Swapping side chains in an antibody against cytochrome c

The target is cytochrome c from Acidobacteriota: MCKRFAGAALIAGVLVLASTSYSSPPAGDAAAGKDVFLKKCKTCHGENGQGNEGMANLLKTKIAPFDSDEVQGKSDADIKVIIVEGKGKMKPVKDISDSDINNVIAYVRTFKKK

The starting antibody Fv, with heavy (HC) and light (LC) chains each numbered sequentially, is: VH: EVQLQESGAELMKPGASVKISCKATGYVSTVYNMEWIKQRPGHSLEWIGEIDPEIGYAYYNEKVKGKVTFTADASSNTAYMQLSSLTSEDSAVYYCARNTGAFKYWGQGTTLTVSS VL: DIELTQSPATLSVTPGDSVSLSCRASQSVGDYLHWYQQKSHESPRLLIKYEDTLESGIPSRFSGSGSGTDFTLSINSVETEDFGVYFCQQSNYYPITFGGGTKLDIK

Structure prediction before any mutation:
């Protein structure tokens, strides 16, 4: 039951997918991130990152889809701080490693519209 | 490290207006609202309202409607609260705080004294 | 507006005692209840967020529990630096509201 995740509608400001290139620093693993997402995030964000309207109504908040400019416009640092600290009705995600956070962020970036 | 620095203490006459500033330094994401809180001596904390520093949207406690105006300057990481038509009831310590889901970072407080 | 009623108003203890501070909401606030400590002439300090989540840097002798309308801040083995006023705060409904505080005082 995802009654602890709310107000996570705001993810801002990333210029680049969190995938590796020849010169970029190591990025998270999106496939591993999907596993973390399904375990810890899908109840509020929906299995396909669309935002669970039932949960949004219950919590009286908005849950932005991962493919939105609002979400994809957030930097990796901003998404990380929301996961670690919480924001509004989105509680901090407990028992999540820095590696898992990077992996989840990489997974969220796969929703960016082409 | 995150720090919130408020402007200094103010001694004002009734009927005047005052503008209190709150400057954030260190990494403070603009995804988080700035909160304003009043505390009169010997009283609890009273929430005045909040502002989204990215888009400038403000939300006020109904009890302060018409008394208070929030603004923000994202380029300087500074939020402002203006109080108008001051009375002795406005004498208090005013805090800014950053809302990361709870009020994690607090300014040092600005003491406002309104006397004739 | 959600009223938060804290009890007792003052609690006098000896260092080493364990204590519990109560906060009761006039209607359910879910888990959106937070605890702060304020020492004389200082800004409030966040201790517990979202009912039971200990803020980074806060000693593990502090803990939060409860849900809905009844919340408790527990301090296991009070230390001399713990004396001050403790406030609860809800963020489930606008306007955001605080309790009246509990003063933790030396006996």
């Amino acid at each position: 039951m995802c009654k602890r995740f709310a107000g996570a509608a705001l993810i801002a400001g990333v210029l680049v997918l969190a995938s590796t290139s020849y010169s970029s620093p190591p990025a998270g693993d999106a496939a591993a991130g999907k596993d973390v997402f399904l375990k810890k995030c899908k109840t509020c964000h929906g299995e396909n990152g669309q935002g669970n309207e039932g949960m949004a109504n219950l919590l009286k908040t908005k849950i932005a889809p991962f493919d939105s400019d609002e979400v994809q416009g957030k930097s990796d640092a901003d998404i990380k701080v929301i996961i670690v600290e919480g924001k509004g009705k989105m509680k901090p995600v407990k028992d999540i490693s820095d590696s898992d956070i990077n992996n989840v962020i990489a997974y969220v970036r796969t929703f960016k519209k082409k | 490290e995150v720090q919130l620095q408020e402007s200094g203490a103010e001694l004002m006459k009734p009927g005047a207006s005052v503008k209190i500033s709150c400057k954030a330094t260190g990494y403070v994401s603009t995804v988080y609202n700035m909160e304003w809180i009043k505390q009169r001596p010997g009283h609890s904390l009273e929430w005045i309202g909040e502002i989204d520093p990215e888009i400038g949207y403000a939300y006020y406690n109904e009890k302060v409607k018409g008394k208070v105006t929030f603004t923000a300057d994202a380029s300087s990481n500074t939020a402002y609260m203006q109080l108008s038509s001051l009375t002795s009831e406005d004498s208090a310590v005013y805090y800014c705080a950053r809302n990361t889901g709870a009020f994690k970072y607090w300014g040092q407080g600005t003491t406002l004294t309104v006397s004739s | 507006d959600i009223e938060l009623t804290q009890s007792p108003a003052t609690l006098s203890v000896t260092p080493g005692d364990s204590v519990s501070l109560s906060c009761r909401a006039s209607q359910s606030v879910g888990d959106y209840l937070h605890w702060y400590q304020q020492k004389s002439h200082e800004s409030p300090r966040l201790l517990i967020k979202y009912e039971d989540t200990l803020e980074s840097g806060i000693p593990s002798r502090f803990s939060g529990s409860g849900s809905g309308t009844d919340f408790t801040l527990s301090i296991n083995s009070v230390e001399t630096e713990d004396f001050g006023v403790y406030f609860c705060q809800q963020s489930n409904y606008y306007p955001i509201t605080f309790g009246g505080g509990t003063k933790l005082d030396i006996k």

All structures and binding effects here are predicted by computation, and none is measured in a laboratory.

LC G30, in CDR-L1, has no steady contact with the target. What does G30L do?

Prediction: The modelled interface improves, and this mutant becomes the parent. The leucine only grazes target L59, so a small hydrophobic contact may contribute.

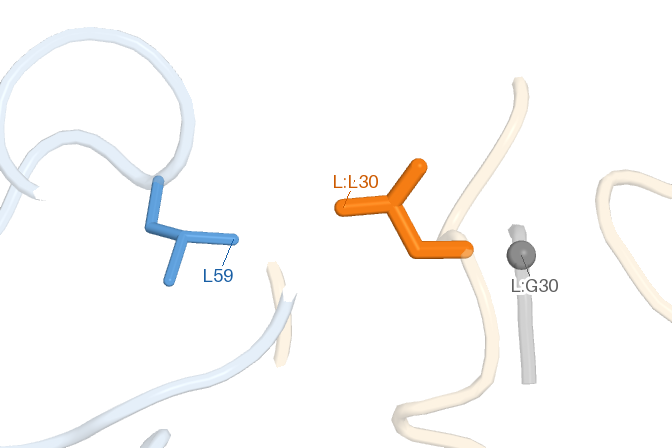
LC G30L near target L59, with the old side chain gray, the new one orange and target residues blue. In every panel, a dashed line is a polar contact in that particular model; a bond that most other predictions lack is treated as absent in the text.

In the CDR3 loops, HC A102 and LC Y93 make no steady contact, while LC S91 brushes target K89. What follows from HC A102K with LC S91M/Y93D?

Prediction: Computed binding goes up, and all three swaps carry forward. The pose shifts, and HC K102 and T100 hydrogen-bond to the backbone of target E85 and K87, respectively. These bonds may outweigh two lost salt bridges to E85.

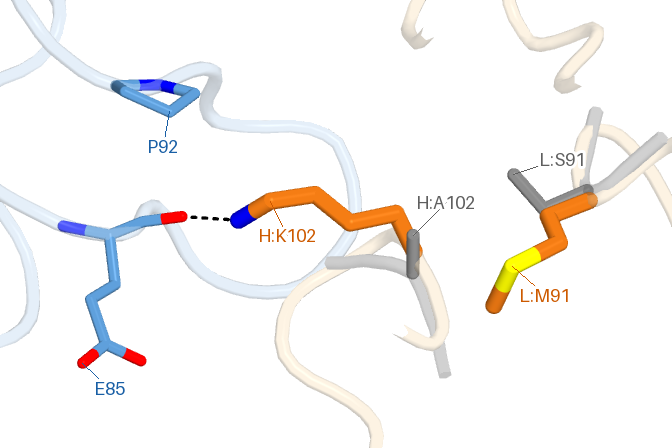
HC A102K and LC S91M with target E85 and P92.

HC V31 packs against target D78 and bonds to K87, HC G101 skims G88, and LC N92 hydrogen-bonds to K89. How does HC V31A/G101Q with LC N92Q fare?

Prediction: Predicted affinity decreases sharply. In a shifted pose, the alanine keeps its backbone bond but loses the packing, and LC Q92 lets go of target K89. The losses probably add up.

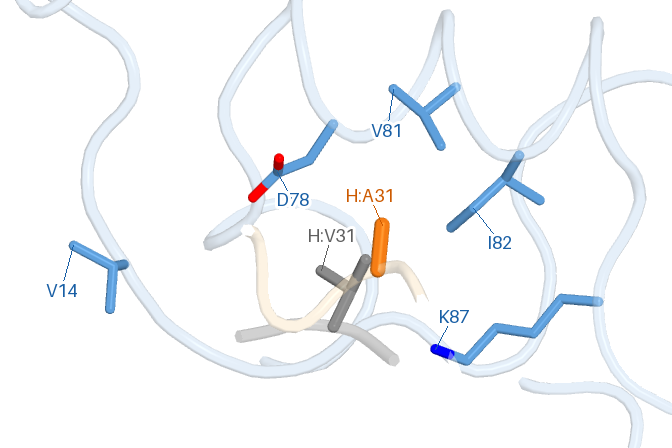
HC V31A with target D78, V81, I82 and K87.

LC T53, in CDR-L2, lightly touches target K94. What about T53H?

Prediction: Computed binding is essentially unchanged, so the parent stays. Histidine packs against target K94, but that contact apparently adds little.

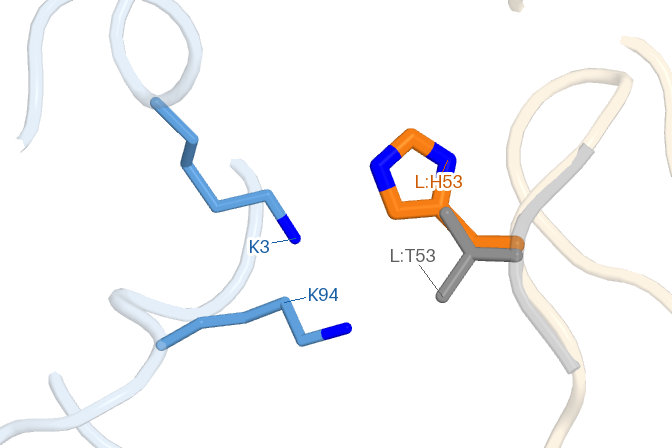
LC T53H with target K3 and K94.

HC Y32 bonds to the backbone of target V81 and G86, HC T100 engages E85 and K87, and LC M91 brushes K89. What happens with HC Y32H/T100S plus LC M91S?

Prediction: The modelled interface deteriorates badly. Histidine only packs on target K87, and HC S100 loses threonine's packing and backbone bond, which likely loosens the hold on this target loop.

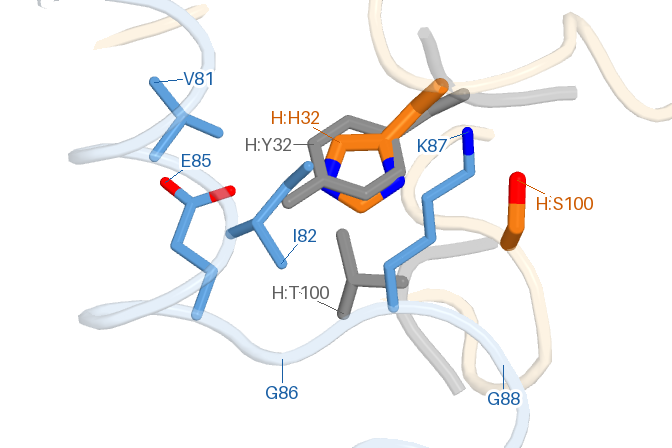
HC Y32H/T100S with target V81 and E85 through G88.

LC Y32 lies against target L59, K89 and K91 and hydrogen-bonds to the K89 backbone. What is the effect of Y32S?

Prediction: Predicted binding is much weaker. Serine hardly reaches target K89, suggesting that a hydroxyl needs the ring to position it and supply packing.

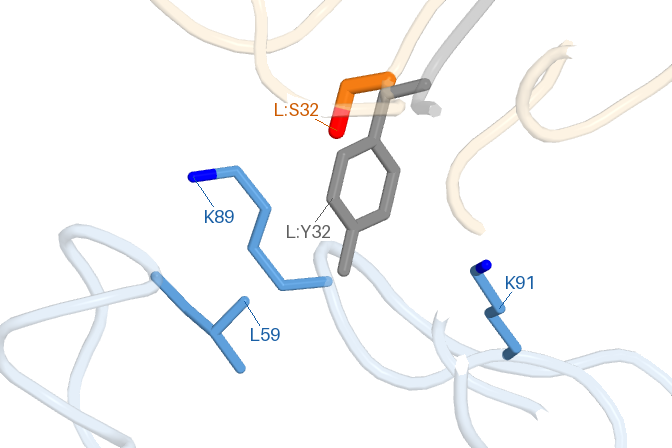
LC Y32S with target L59, K89 and K91.

And if that tyrosine, with its three target neighbours, becomes glutamine in LC Y32Q?

Prediction: This swap is expected to reduce affinity. Glutamine packs on target K89 alone and makes no backbone bond, so a long polar side chain seems an incomplete substitute.

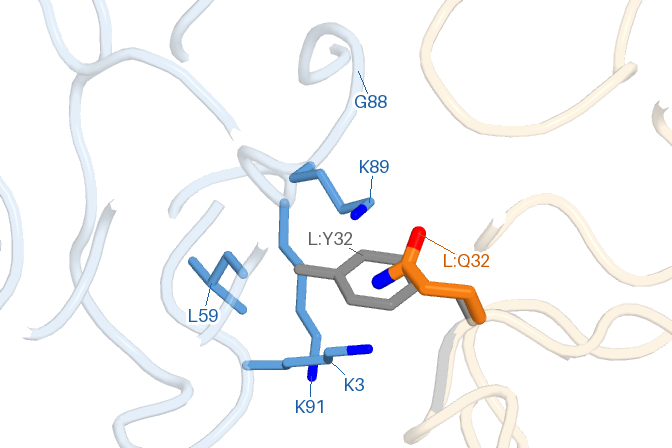
LC Y32Q with target L59, K89 and K91.

HC G101 sits by target G88, LC D31 forms a salt bridge with K91, and LC N92 bonds to K89. What comes of HC G101N with LC D31Y/N92T?

Prediction: Computed binding goes down steeply. No reliable pose emerges, so contacts cannot explain the result, though removing the acid rules out its salt bridge.

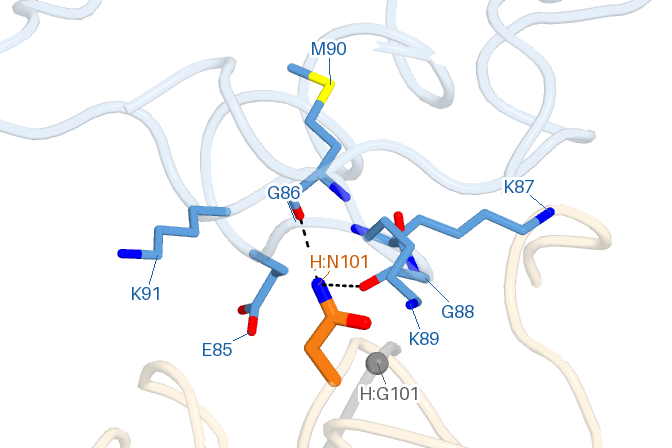
HC G101N with target residues E85 through K91.

How does tryptophan, in LC Y32W, compare with the tyrosine spanning target L59, K89 and K91?

Prediction: Predicted affinity decreases. The larger ring covers both lysines but loses target L59 and the backbone bond, while LC N92 drops a bond to K89. Aromatic character alone appears insufficient.

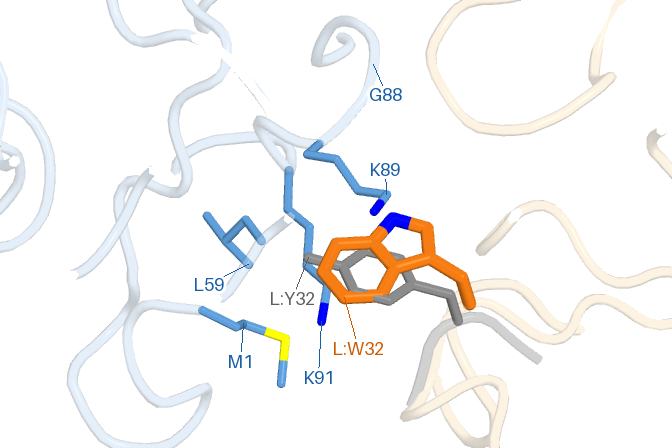
LC Y32W with target L59, K89 and K91.

HC Y105 grazes target E85, LC Y32 holds K89, and LC Y50 rests on K91 and P92. What does HC Y105L with LC Y32S/Y50L do?

Prediction: Predicted binding is far weaker, and the mutant has no dependable pose. LC Y32S was costly alone and may account for much of this.

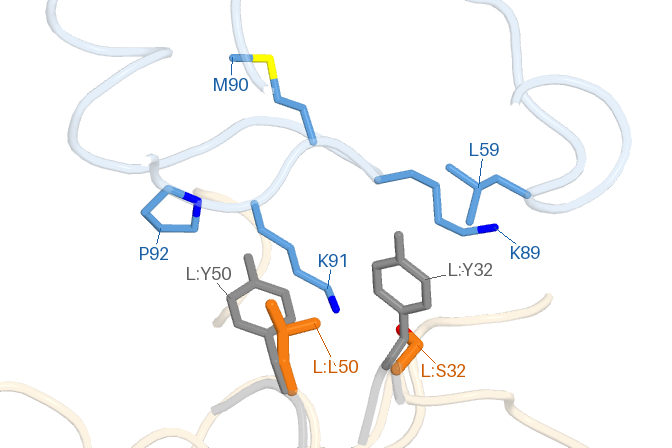
LC Y32S/Y50L, laid onto the parent's pose, with target L59, K89, K91 and P92.

In CDR-H1, HC V28 has no steady partner, V31 meets target D78 and K87, and Y32 engages target V81, G86 and K87. What about HC V28A/V31I/Y32H?

Prediction: Computed binding holds about level, and the parent is kept. Isoleucine adds packing on target V81 and I82, perhaps offsetting the V81 contacts that histidine gives up. Histidine retains the G86 bond.

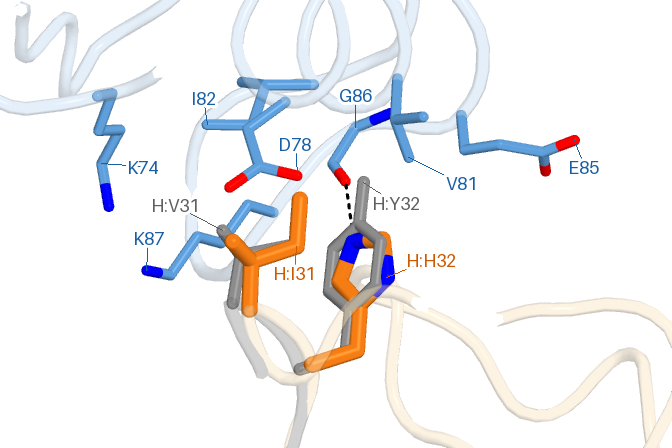
HC V31I/Y32H with target D78, V81, I82, G86 and K87.

HC K102 bonds to the target E85 backbone, HC Y105 skims E85, and LC Y50 packs on K91 and P92. How does HC K102S/Y105E with LC Y50L fare?

Prediction: The modelled interface deteriorates greatly. The pose moves, neither new HC residue holds the target, and leucine misses P92. Trading a lysine away while adding an acid may also suit target E85 poorly.

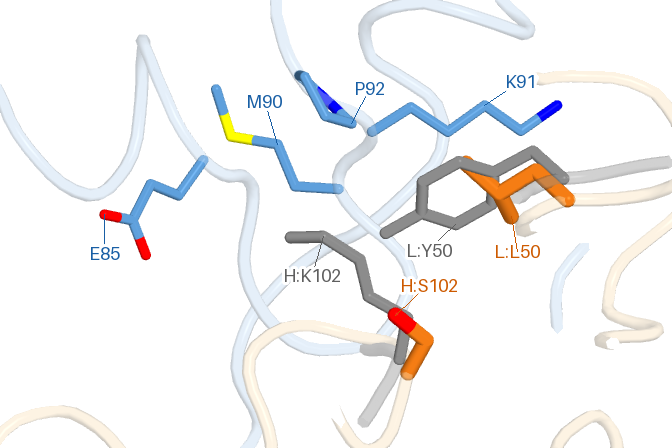
LC Y50L and HC K102S with target E85, K91 and P92.

HC Y32 and T100 both contact target K87, and LC N92 bonds to K89. What follows from HC Y32H/T100S with LC N92F?

Prediction: Computed binding goes down. Phenylalanine gains packing on target L59 and K60, but in the shifted pose histidine bonds to E85 and serine to G88. Losing their K87 contacts may outweigh the gain.

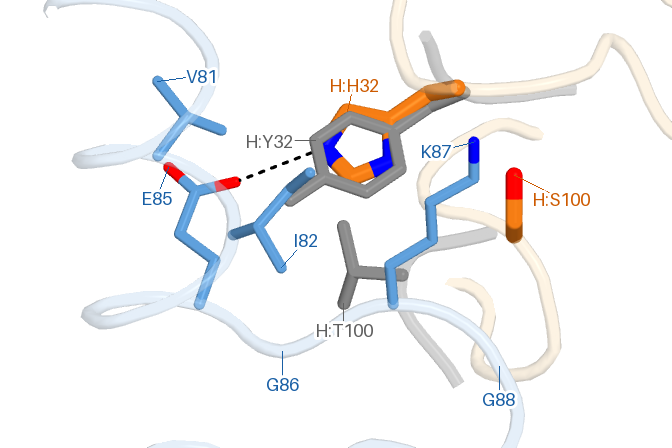
HC Y32H/T100S with target V81, E85, K87 and G88.

LC L30 grazes target L58 and L59, LC D31 pairs with K91, and LC Y32 holds K89. What happens with LC L30K/D31E/Y32R?

Prediction: This mutant is expected to reduce affinity severely. No pose is trustworthy, but two new positive charges facing a lysine-rich loop could be repelled.

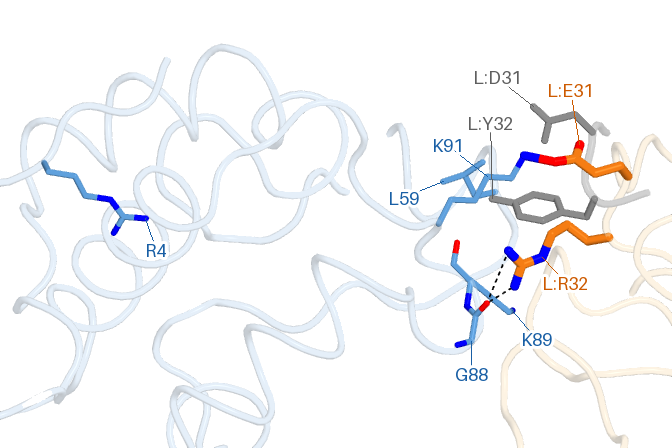
LC D31E/Y32R with target L59, K89 and K91.

HC Y105 brushes target E85, while LC D31 and Y50 both engage K91. What is the effect of HC Y105F with LC D31F/Y50V?

Prediction: Predicted affinity decreases by a wide margin. The salt bridge disappears, valine loses the target, and bonds to E85 and K89 go too. Target K91 probably needs its charged and aromatic partners.

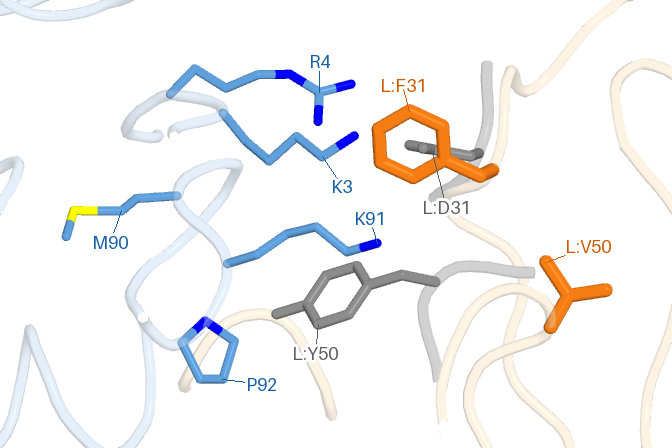
LC D31F/Y50V with target M90, K91 and P92.

HC Y32 bonds to target V81 and G86, LC T53 grazes K94, and LC N92 bonds to K89. What comes of HC Y32H with LC T53D/N92L?

Prediction: Predicted binding is stronger, making this the new parent. Aspartate forms a salt bridge with target K94, and leucine packs on L59 and K60 while keeping a backbone bond to K89. Histidine keeps the G86 bond. The added charge pair and packing plausibly help, though neither is tested alone.

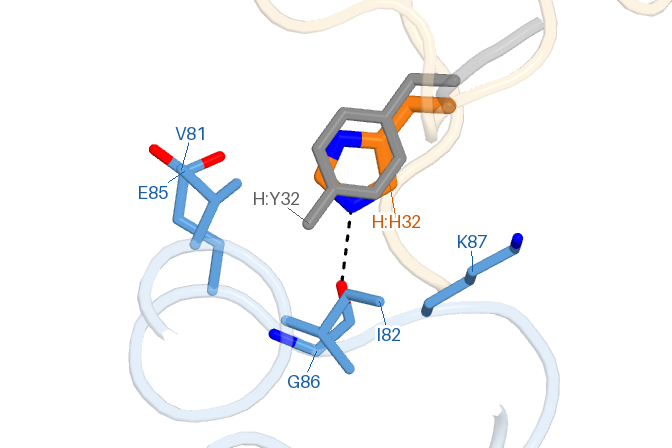
HC Y32H with target V81, G86 and K87.

In this parent, LC Y32 still spans target L59, K89 and K91. What does Y32N do?

Prediction: The modelled interface deteriorates. Asparagine only brushes target K89, and LC Y50 slips off P92. The side chain is probably too short to cover the tyrosine's site.

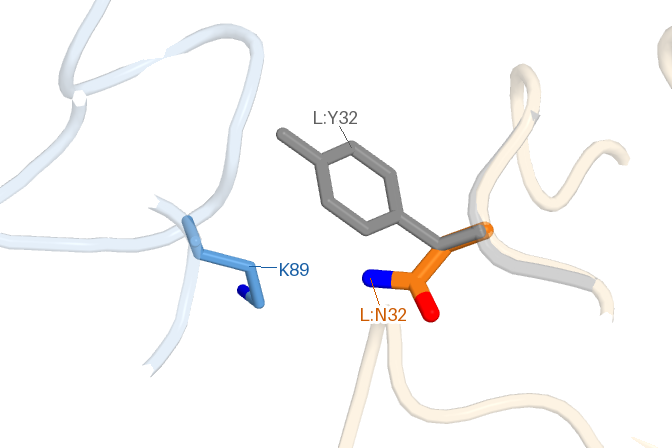
LC Y32N with target K89, the parent laid onto the new pose.

HC N33 and E54 have no steady contacts, while HC T100 packs on target E85 and bonds to K87. How does HC N33P/E54R/T100S fare?

Prediction: Computed binding goes down sharply. Arginine gains a salt bridge to target D78, but serine loses the K87 backbone bond and HC H32 its G86 bond. Proline may also strain CDR-H1.

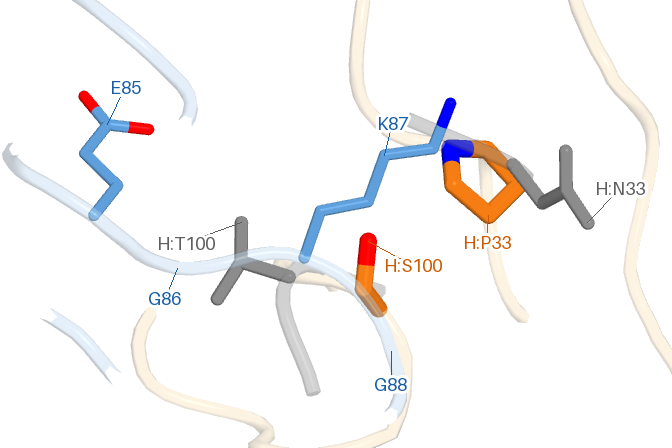
HC N33P/T100S with target E85, G86, K87 and G88.

The best design combines HC Y32H/A102K with LC G30L/T53D/S91M/N92L/Y93D. Its predicted binding is much stronger than at the start, with moderate confidence in the modelled interface.

Its sequence is: VH: EVQLQESGAELMKPGASVKISCKATGYVSTVHNMEWIKQRPGHSLEWIGEIDPEIGYAYYNEKVKGKVTFTADASSNTAYMQLSSLTSEDSAVYYCARNTGKFKYWGQGTTLTVSS VL: DIELTQSPATLSVTPGDSVSLSCRASQSVLDYLHWYQQKSHESPRLLIKYEDDLESGIPSRFSGSGSGTDFTLSINSVETEDFGVYFCQQMLDYPITFGGGTKLDIK

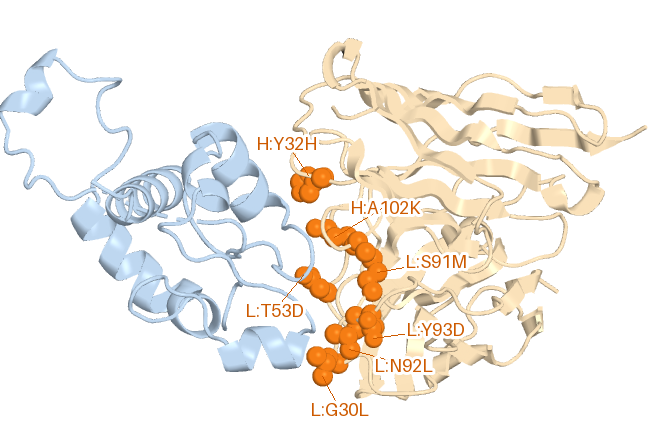
The final complex, target pale blue and binder pale orange, with changed side chains as orange spheres.

What, then, does this target want? The predictions favor hydrogen bonds to the backbone of target E85, G86, K87 and K89, supplied by HC K102, HC H32, HC T100 and LC Y32. Tyrosine at LC 32 has the clearest support, since all four single replacements lower predicted affinity.

Around this loop, the predictions favor acids at LC 31, 53 and 93, facing target K91, K94 and K60. They also favor leucines at LC 30 and 92 beside target L58 and L59, a ring at LC 50 over K91 and P92, and valine or isoleucine at HC 31 near D78 and I82.

They argue against shrinking the LC tyrosines, removing LC D31, placing positive charges in CDR-L1, or using serine at HC 100. Apart from LC Y32, these warnings rest on combined swaps and are less certain.